Student: The target is a J domain-containing protein from Chitinophagia, possibly just one domain of it, and the binder is a 91-residue minibinder.

Target: MNYFELFGLPIGFQVDTAKLRQAYMELQRTSHPDKFTQSSSEEQENALEKSAIANKAFTLLNNKELILPYLLEVMGYMEADEKYALSPDFLMEMMDLNEAWMDADTDTDKHTVTEQVKTIQNAIYTPVKAILEGNSINITKEAMLQVKEYYYKKKYLDRILADFR

Starting binder: EDLVEQLAELFEKVEDHPELRATMEQVAARFGERLRKKIAELNPDESEEELVEKYLRRLVNFLKMVLDDFLFSSDDDDEERRRRRRRRDRQ

Predicted complex (target, then binder):
């Protein structure tokens, strides 16, 4: 059972946060320890486990950064320990960015690198914008593979940007 | 320090990952073409040896960062993260 099924929500990159919150509160109400004080030890443990799972699922589905890799995994397009080979062109672009930052001596140089970062962020996002921002739950294999490529490009870019700071 | 030896060690770490190794080889080759172009553009008072060392160090450091991210996402990295977490929890 995935987290979307746990809360009765449609699978997708966009989550209705009001419906998520409502489903979470109802699940926690039915799993509250006060309702199980007279129950068996097994029933008490099951209620606590369900509540803990609900907390984990709520935290993940309430965070757009976490939904993307989770949805890729749930739909079978990404494995937890998967190694993804980024293209030589993209890695060279990342190396150029890193070199430009290391050579930046002035505020103008740093501004130029910052604008280059924005350009790259837009370039990797544009192909998946309609997929990620759309309301459709009918997501094709081709769309999911594009999202997967975006995820790994973004992950690597964010890693480089963390070293800039 | 021996930057060529460090580079060789990085490629050895990905011997079992032919797609990543091939990608790193292409990055290194394109880096080499860039370095040759910069050498051709050197002013007479600039050191070729210093330029080569500077750019080779940048390549080595970049590939280390690529491998660190890659290793962080592998089964080995997951085991190391779990071991580090267990050490911190063991106060």
């Amino acid at each position: 059972m995935n987290y979307f099924e746990l809360f009765g929500l449609p699978i997708g990159f966009q989550v209705d946060t009001a419906k998520l919150r409502q489903a979470y509160m109802e699940l926690q109400r039915t799993s509250h320890p006060d309702k199980f004080t007279q129950s068996s030890s097994e029933e008490q443990e099951n209620a606590l486990e369900k509540s803990a799972i609900a907390n984990k699922a709520f935290t993940l589905l309430n965070n757009k950064e976490l939904i993307l890799p989770y949805l890729l995994e749930v739909m079978g397009y990404m494995e937890a320990d998967e190694k993804y080979a980024l293209s030589p062109d993209f890695l060279m672009e990342m190396m150029d960015l890193n070199e430009a930052w290391m050579d930046a001596d002035t505020d103008t140089d740093k501004h130029t690198v910052t604008e280059q970062v924005k350009t790259i962020q837009n370039a990797i996002y544009t192909p998946v914008k309609a997929i990620l921002e759309g309301n459709s739950i009918n997501i094709t294999k081709e769309a999911m593979l594009q999202v997967k490529e975006y995820y790994y490009k973004k992950k690597y870019l964010d890693r480089i940007l963390a070293d800039f700071r | 320090e021996d930057l060529v030896e460090q580079l060789a060690e990085l490629f050895e770490k990905v011997e079992d990952h032919p797609e990543l190794r091939a990608t790193m080889e292409q990055v290194a080759a394109r880096f080499g073409e860039r370095l040759r172009k910069k050498i051709a553009e050197l002013n007479p008072d600039e050191s070729e040896e210093e330029l080569v060392e500077k750019y080779l160090r940048r390549l080595v450091n970049f590939l280390k960062m690529v491998l660190d991210d890659f290793l962080f996402s592998s089964d080995d990295d997951d085991e190391e993260r779990r071991r580090r977490r267990r050490r911190r929890d063991r106060q």

What is the site like?

Tutor: It is mostly helical. The target's Leu91, Met92, Met94 and Met95 form a hydrophobic patch, bordered by acidic Asp89, Asp96, Glu99 and Asp103, with Tyr156, Arg159 and a loop around Lys83 nearby. The binder covers it mainly with its second and third helices. Every structure and change in binding here is computed, not measured.

Student: What happens with Phe62Leu and Asp68Asn together, in helix 3?

Tutor: The variant is predicted to bind more weakly than the starting design, and has no reliable pose. Originally, Phe62 rests against the target's Met94, Met95 and Tyr156, while Asp68 forms a salt bridge with its Arg159. Losing either the ring or the charge could be responsible. The starting design remains the current lead.

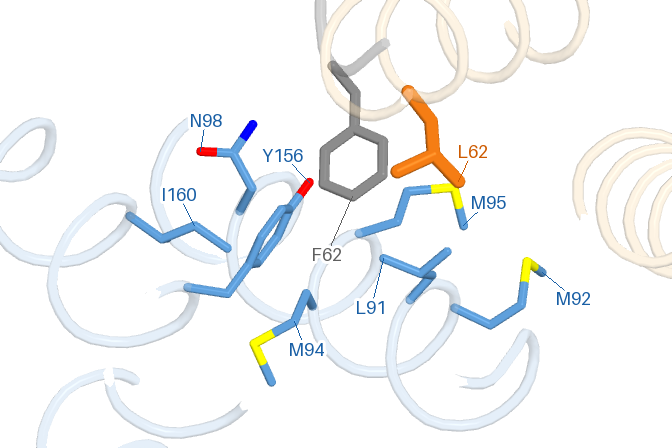
Phe62Leu near the target's Met94, Met95 and Tyr156, with the old side chain gray, the new one orange and target residues blue. Dashes in these pictures mark polar contacts in a single prediction; the text counts only contacts that most of the models share.

Student: And Ser73Tyr, in the loop after helix 3?

Tutor: Predicted binding is essentially unchanged, so the edit is dropped. Serine only grazes the target's Ala80, Asp81, Glu82 and Lys155. Tyrosine lies against the target's Lys83 and the pose shifts, apparently trading one arrangement for a comparable one.

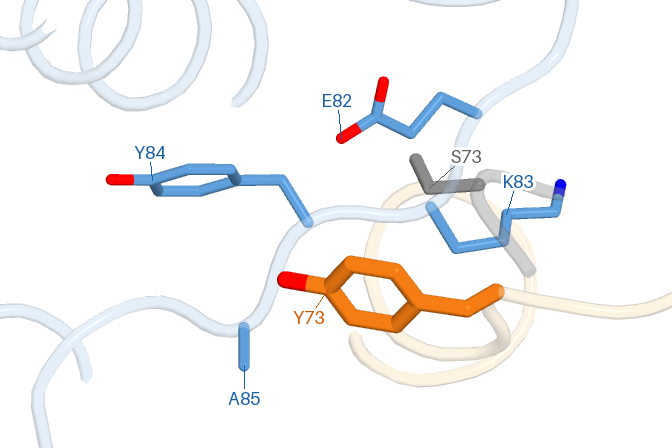
Ser73Tyr by the target's Glu82 and Lys83, with the old binder superimposed on the new pose.

Student: What about Phe31Tyr, in helix 2?

Tutor: It is predicted to bind much more tightly, and becomes the current lead. Phenylalanine contacts the target's Met95. Tyrosine keeps that contact, and also packs against and hydrogen-bonds to the target's Glu99. A ring tipped with a hydroxyl probably suits this boundary between hydrophobic and acidic surface.

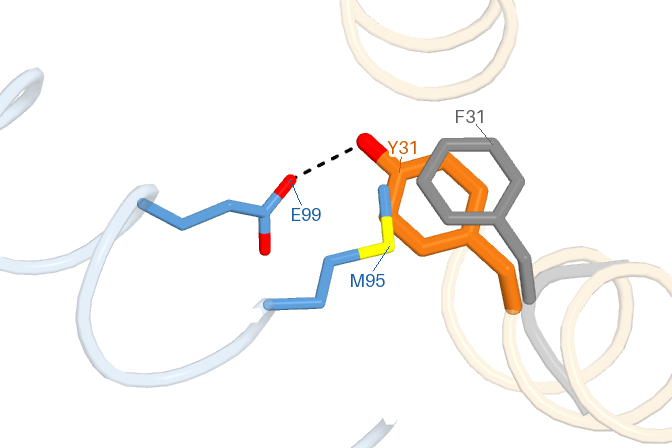
Phe31Tyr beside the target's Met95 and Glu99.

Student: How does Arg34His fare, a turn further along?

Tutor: The predicted effect is strongly negative, so arginine stays. It forms salt bridges with the target's Asp96 and Glu99, which histidine, shorter and mostly neutral, scarcely reaches. The binder's Tyr31 also loses its hold on Glu99, and some hydrophobic contacts rearrange. This acidic edge seems to need a long, positive side chain.

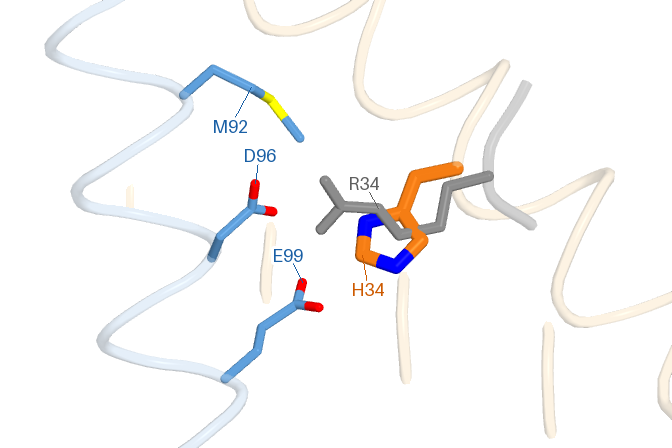
Arg34His near the target's Met92, Asp96 and Glu99.

Student: What does Leu59Val do, in helix 3?

Tutor: It is predicted to destabilize the complex greatly, and is discarded. Leucine reaches the target's Met95, whereas valine makes no lasting contact with the target. The pose moves, and the binder's Arg30 loses its salt bridge to the target's Asp89. Valine is shorter and less comfortable in a helix, and either trait could matter.

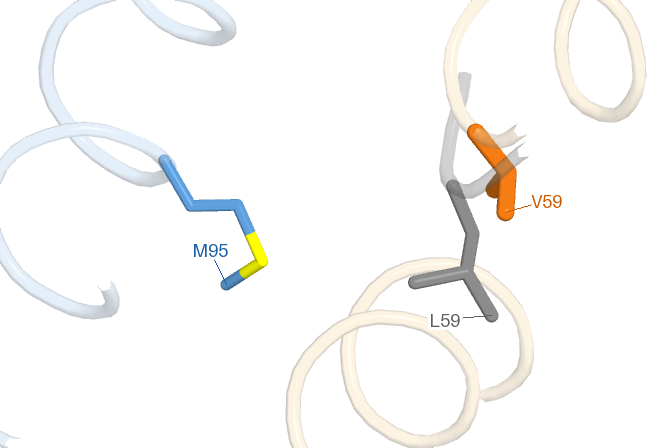
Leu59Val by the target's Met95.

Student: And Gln26His in helix 2, with Phe62Ile?

Tutor: Predicted binding is far weaker, with no trustworthy pose, and neither edit is kept. In the current lead, Gln26 sits against the target's Pro88, and Phe62 against its Leu91, Met94 and Met95. Both variants that replace Phe62 lack a dependable pose, suggesting that the broad ring matters, though each carries a second edit.

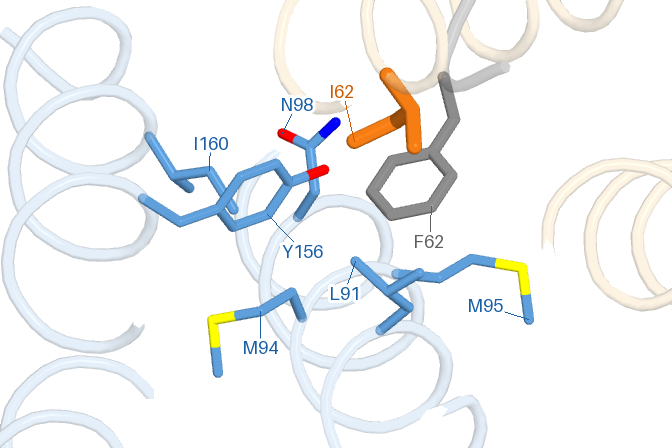
Phe62Ile among the target's Leu91, Met94 and Met95.

Student: What about Thr23Lys, in helix 2?

Tutor: It is predicted to bind much more weakly, so threonine stays. Threonine touches the target's Pro88. Lysine does too, adding contacts with Ala85 and Leu86 and a hydrogen bond to the Ala85 backbone, while the binder's Val66 loses the target's Leu91. The contacts don't readily explain so large a drop, but a long, charged side chain may fit poorly here.

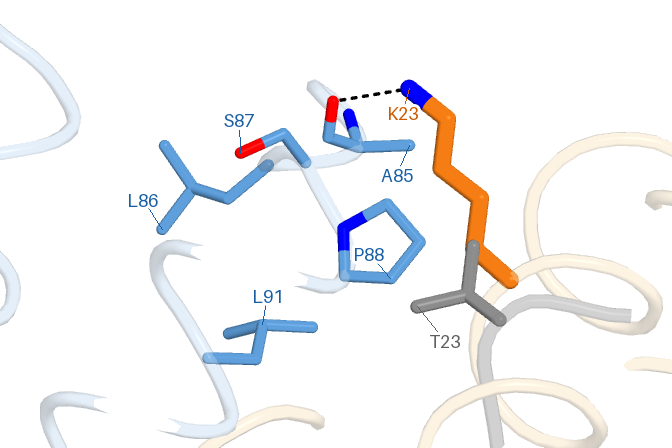
Thr23Lys near the target's Ala85, Leu86 and Pro88.

Student: How does Met65Asp turn out, in helix 3?

Tutor: The predicted effect is positive, and this variant becomes the current lead. Methionine lies against the target's Tyr156 and Ile160, while aspartate just brushes Tyr156. However, the pose shifts: the binder's Val27 gains contact with the target's Leu91, Phe70 with its Ala85, and Arg58 forms a salt bridge with its Glu99. The benefit may come from this reseating.

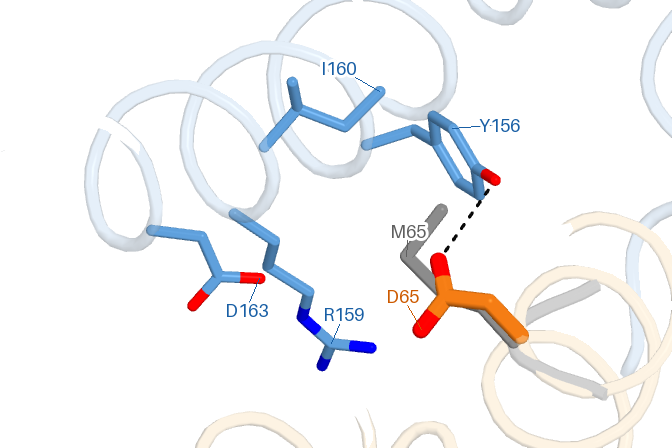
Met65Asp near the target's Tyr156, Arg159 and Ile160.

Student: And Asp78Gln with Arg81Leu, in helix 4?

Tutor: The predicted effect is neutral, so both are left behind. Neither original residue holds a steady contact with the target. Gln78 only skims the target's Arg159 and Leu81 stays clear, so there is probably little to gain or lose.

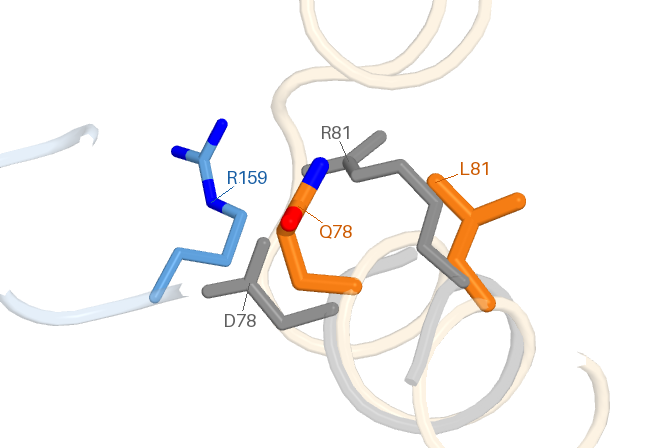
Asp78Gln and Arg81Leu with the target's Arg159.

Student: What does Leu71Phe do, at the end of helix 3?

Tutor: Predicted binding is about the same, and leucine stays. Its backbone hydrogen-bonds to the target's Lys83, whereas phenylalanine packs against that lysine. The two interactions seem roughly equivalent.

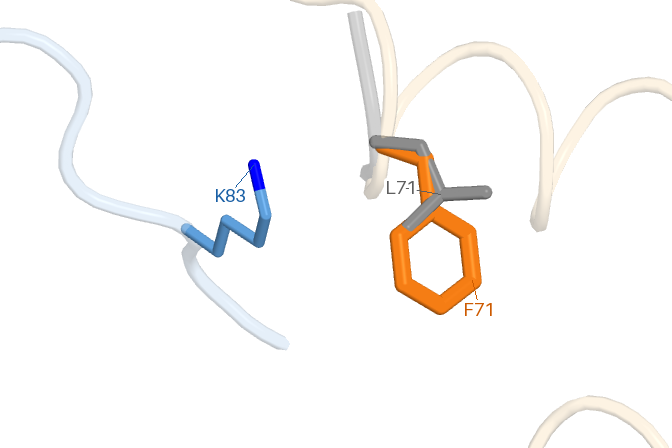
Leu71Phe beside the target's Lys83.

Student: What about Leu20Phe in helix 2, with Phe72Tyr in the loop after helix 3?

Tutor: The variant is predicted to bind about as tightly as the current lead, and isn't adopted. Either side chain at binder position 20 only grazes the target's Ala85, and neither ring at 72 engages the target steadily. The binder's Leu59 loses contact with the target's Met95 at no evident cost, so that contact alone may not explain the Leu59Val result.

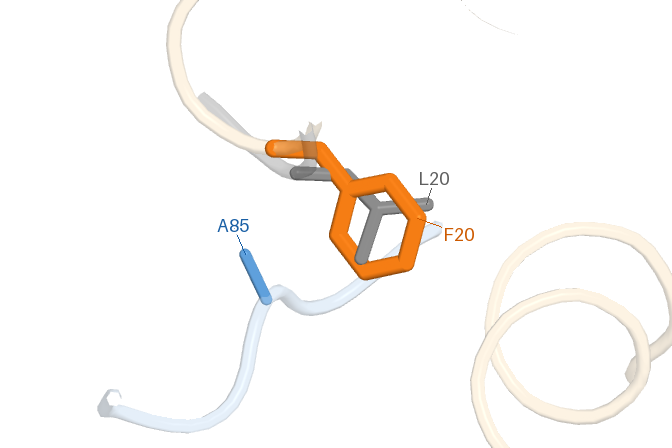
Leu20Phe near the target's Ala85.

Student: And Asp78Glu alone?

Tutor: There is no appreciable change in predicted binding, so aspartate stays. The longer glutamate reaches the target's Arg159 and forms a salt bridge, and the binder's Arg81 now touches Arg159 too. Perhaps a bridge at the rim is worth little, or the two neighboring positive charges offset it.

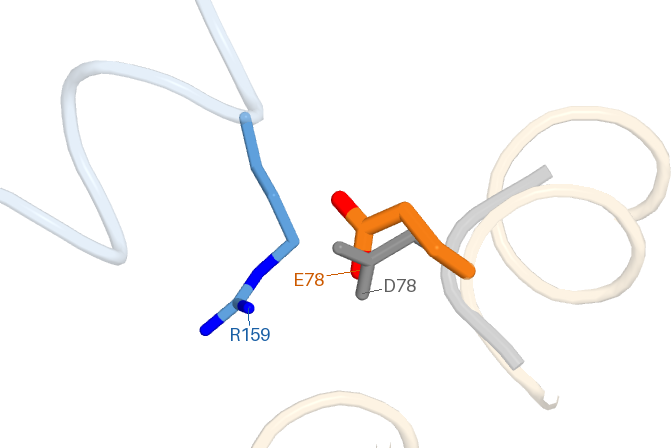
Asp78Glu by the target's Arg159.

Student: How about Asp65Glu, with Arg82Leu in helix 4?

Tutor: The predicted effect is negligible, and the current lead stands. Both acids at binder position 65 make only glancing contact with the target's Tyr156, and position 82 makes no stable contact before or after. Either acid seems tolerated.

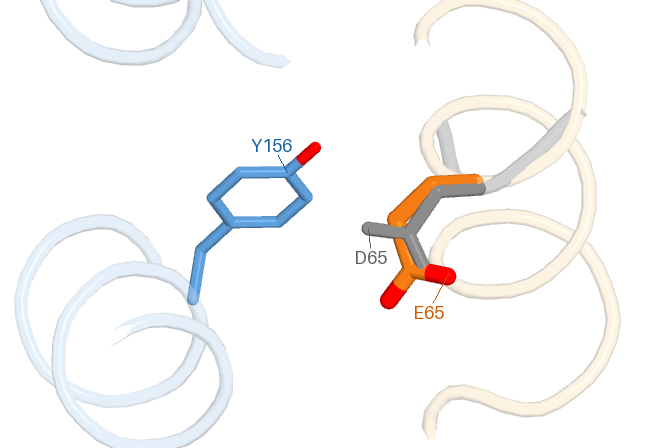
Asp65Glu near the target's Tyr156.

Student: And Arg82Lys by itself?

Tutor: Predicted binding holds level, so the edit isn't kept. Lysine preserves the charge and, like arginine and leucine at this binder position, finds no steady partner on the target.

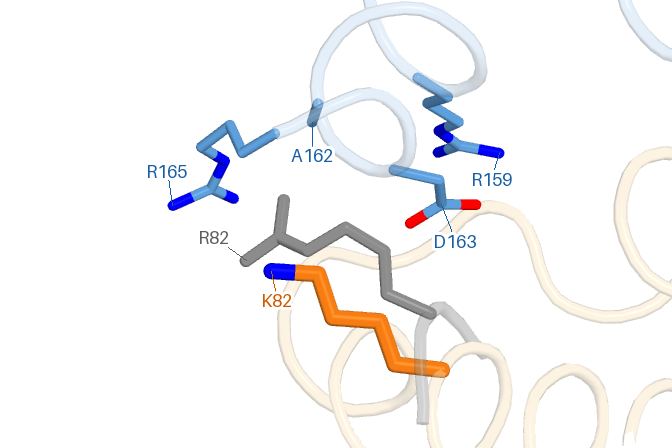
Arg82Lys with the target's Arg159, Asp163 and Arg165.

Student: What happens with Thr23Ala and Asp69Asn, in helices 2 and 3?

Tutor: The pair is predicted to stabilize the complex, and both edits are kept. Alanine retains threonine's contact with the target's Pro88. Asparagine still packs against the target's Tyr156, but replaces the salt bridge to Arg159 with a hydrogen bond. The binder's Ser73 gains a hydrogen bond to the target's Glu82 backbone, while Leu71 loses its backbone bond to the target's Lys83. Neither edit appears alone, so the credit can't be assigned.

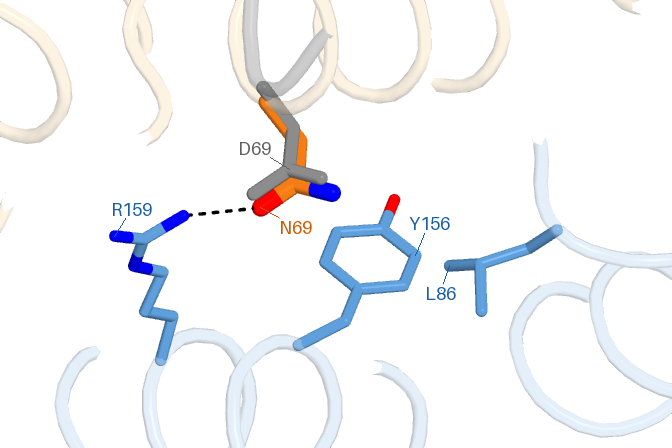
Asp69Asn beside the target's Tyr156 and Arg159.

Student: Which design is best overall?

Tutor: This last variant, carrying Thr23Ala, Phe31Tyr, Met65Asp and Asp69Asn. It is predicted to bind far more tightly than the starting design, and its interface is modelled with confidence.

Final binder: EDLVEQLAELFEKVEDHPELRAAMEQVAARYGERLRKKIAELNPDESEEELVEKYLRRLVNFLKDVLDNFLFSSDDDDEERRRRRRRRDRQ

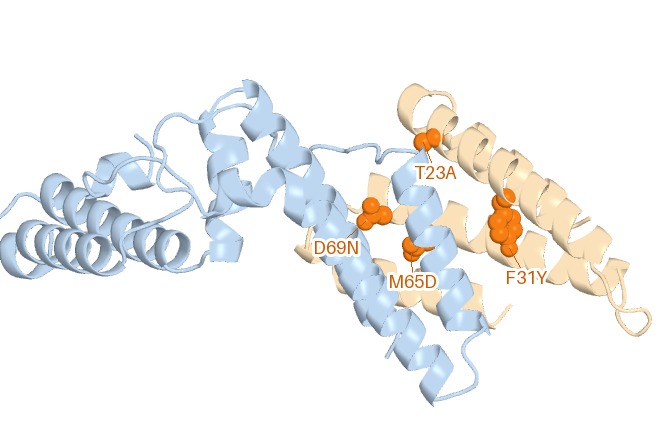
The final complex, with the target pale blue, the binder pale orange and side chains that differ from the start as orange spheres.

Student: So what does this target want from a binder?

Tutor: The predictions favor hydrophobic cover for the target's Leu91, Met92, Met94 and Met95, supplied by the binder's Val27, Tyr31, Phe62 and Val66. Tyrosine at 31 gives the clearest gain, apparently by also hydrogen-bonding to the target's Glu99. Around that core, the binder's Arg30, Arg34 and Arg58 pair with the target's acids, though only Arg34 is tested directly.

Near the target's Tyr156 and Arg159, polar residues are favored: an acid at binder position 65, where aspartate hydrogen-bonds to Tyr156 in the final model, and asparagine at 69, supported only together with a small alanine at 23 facing the target's Pro88.

The predictions argue against histidine at 34, valine at 59, lysine at 23 and, less certainly, giving up the ring at 62. The edits at binder positions 20, 71 to 73, 78, 81 and 82 make little predicted difference, even when they add a contact.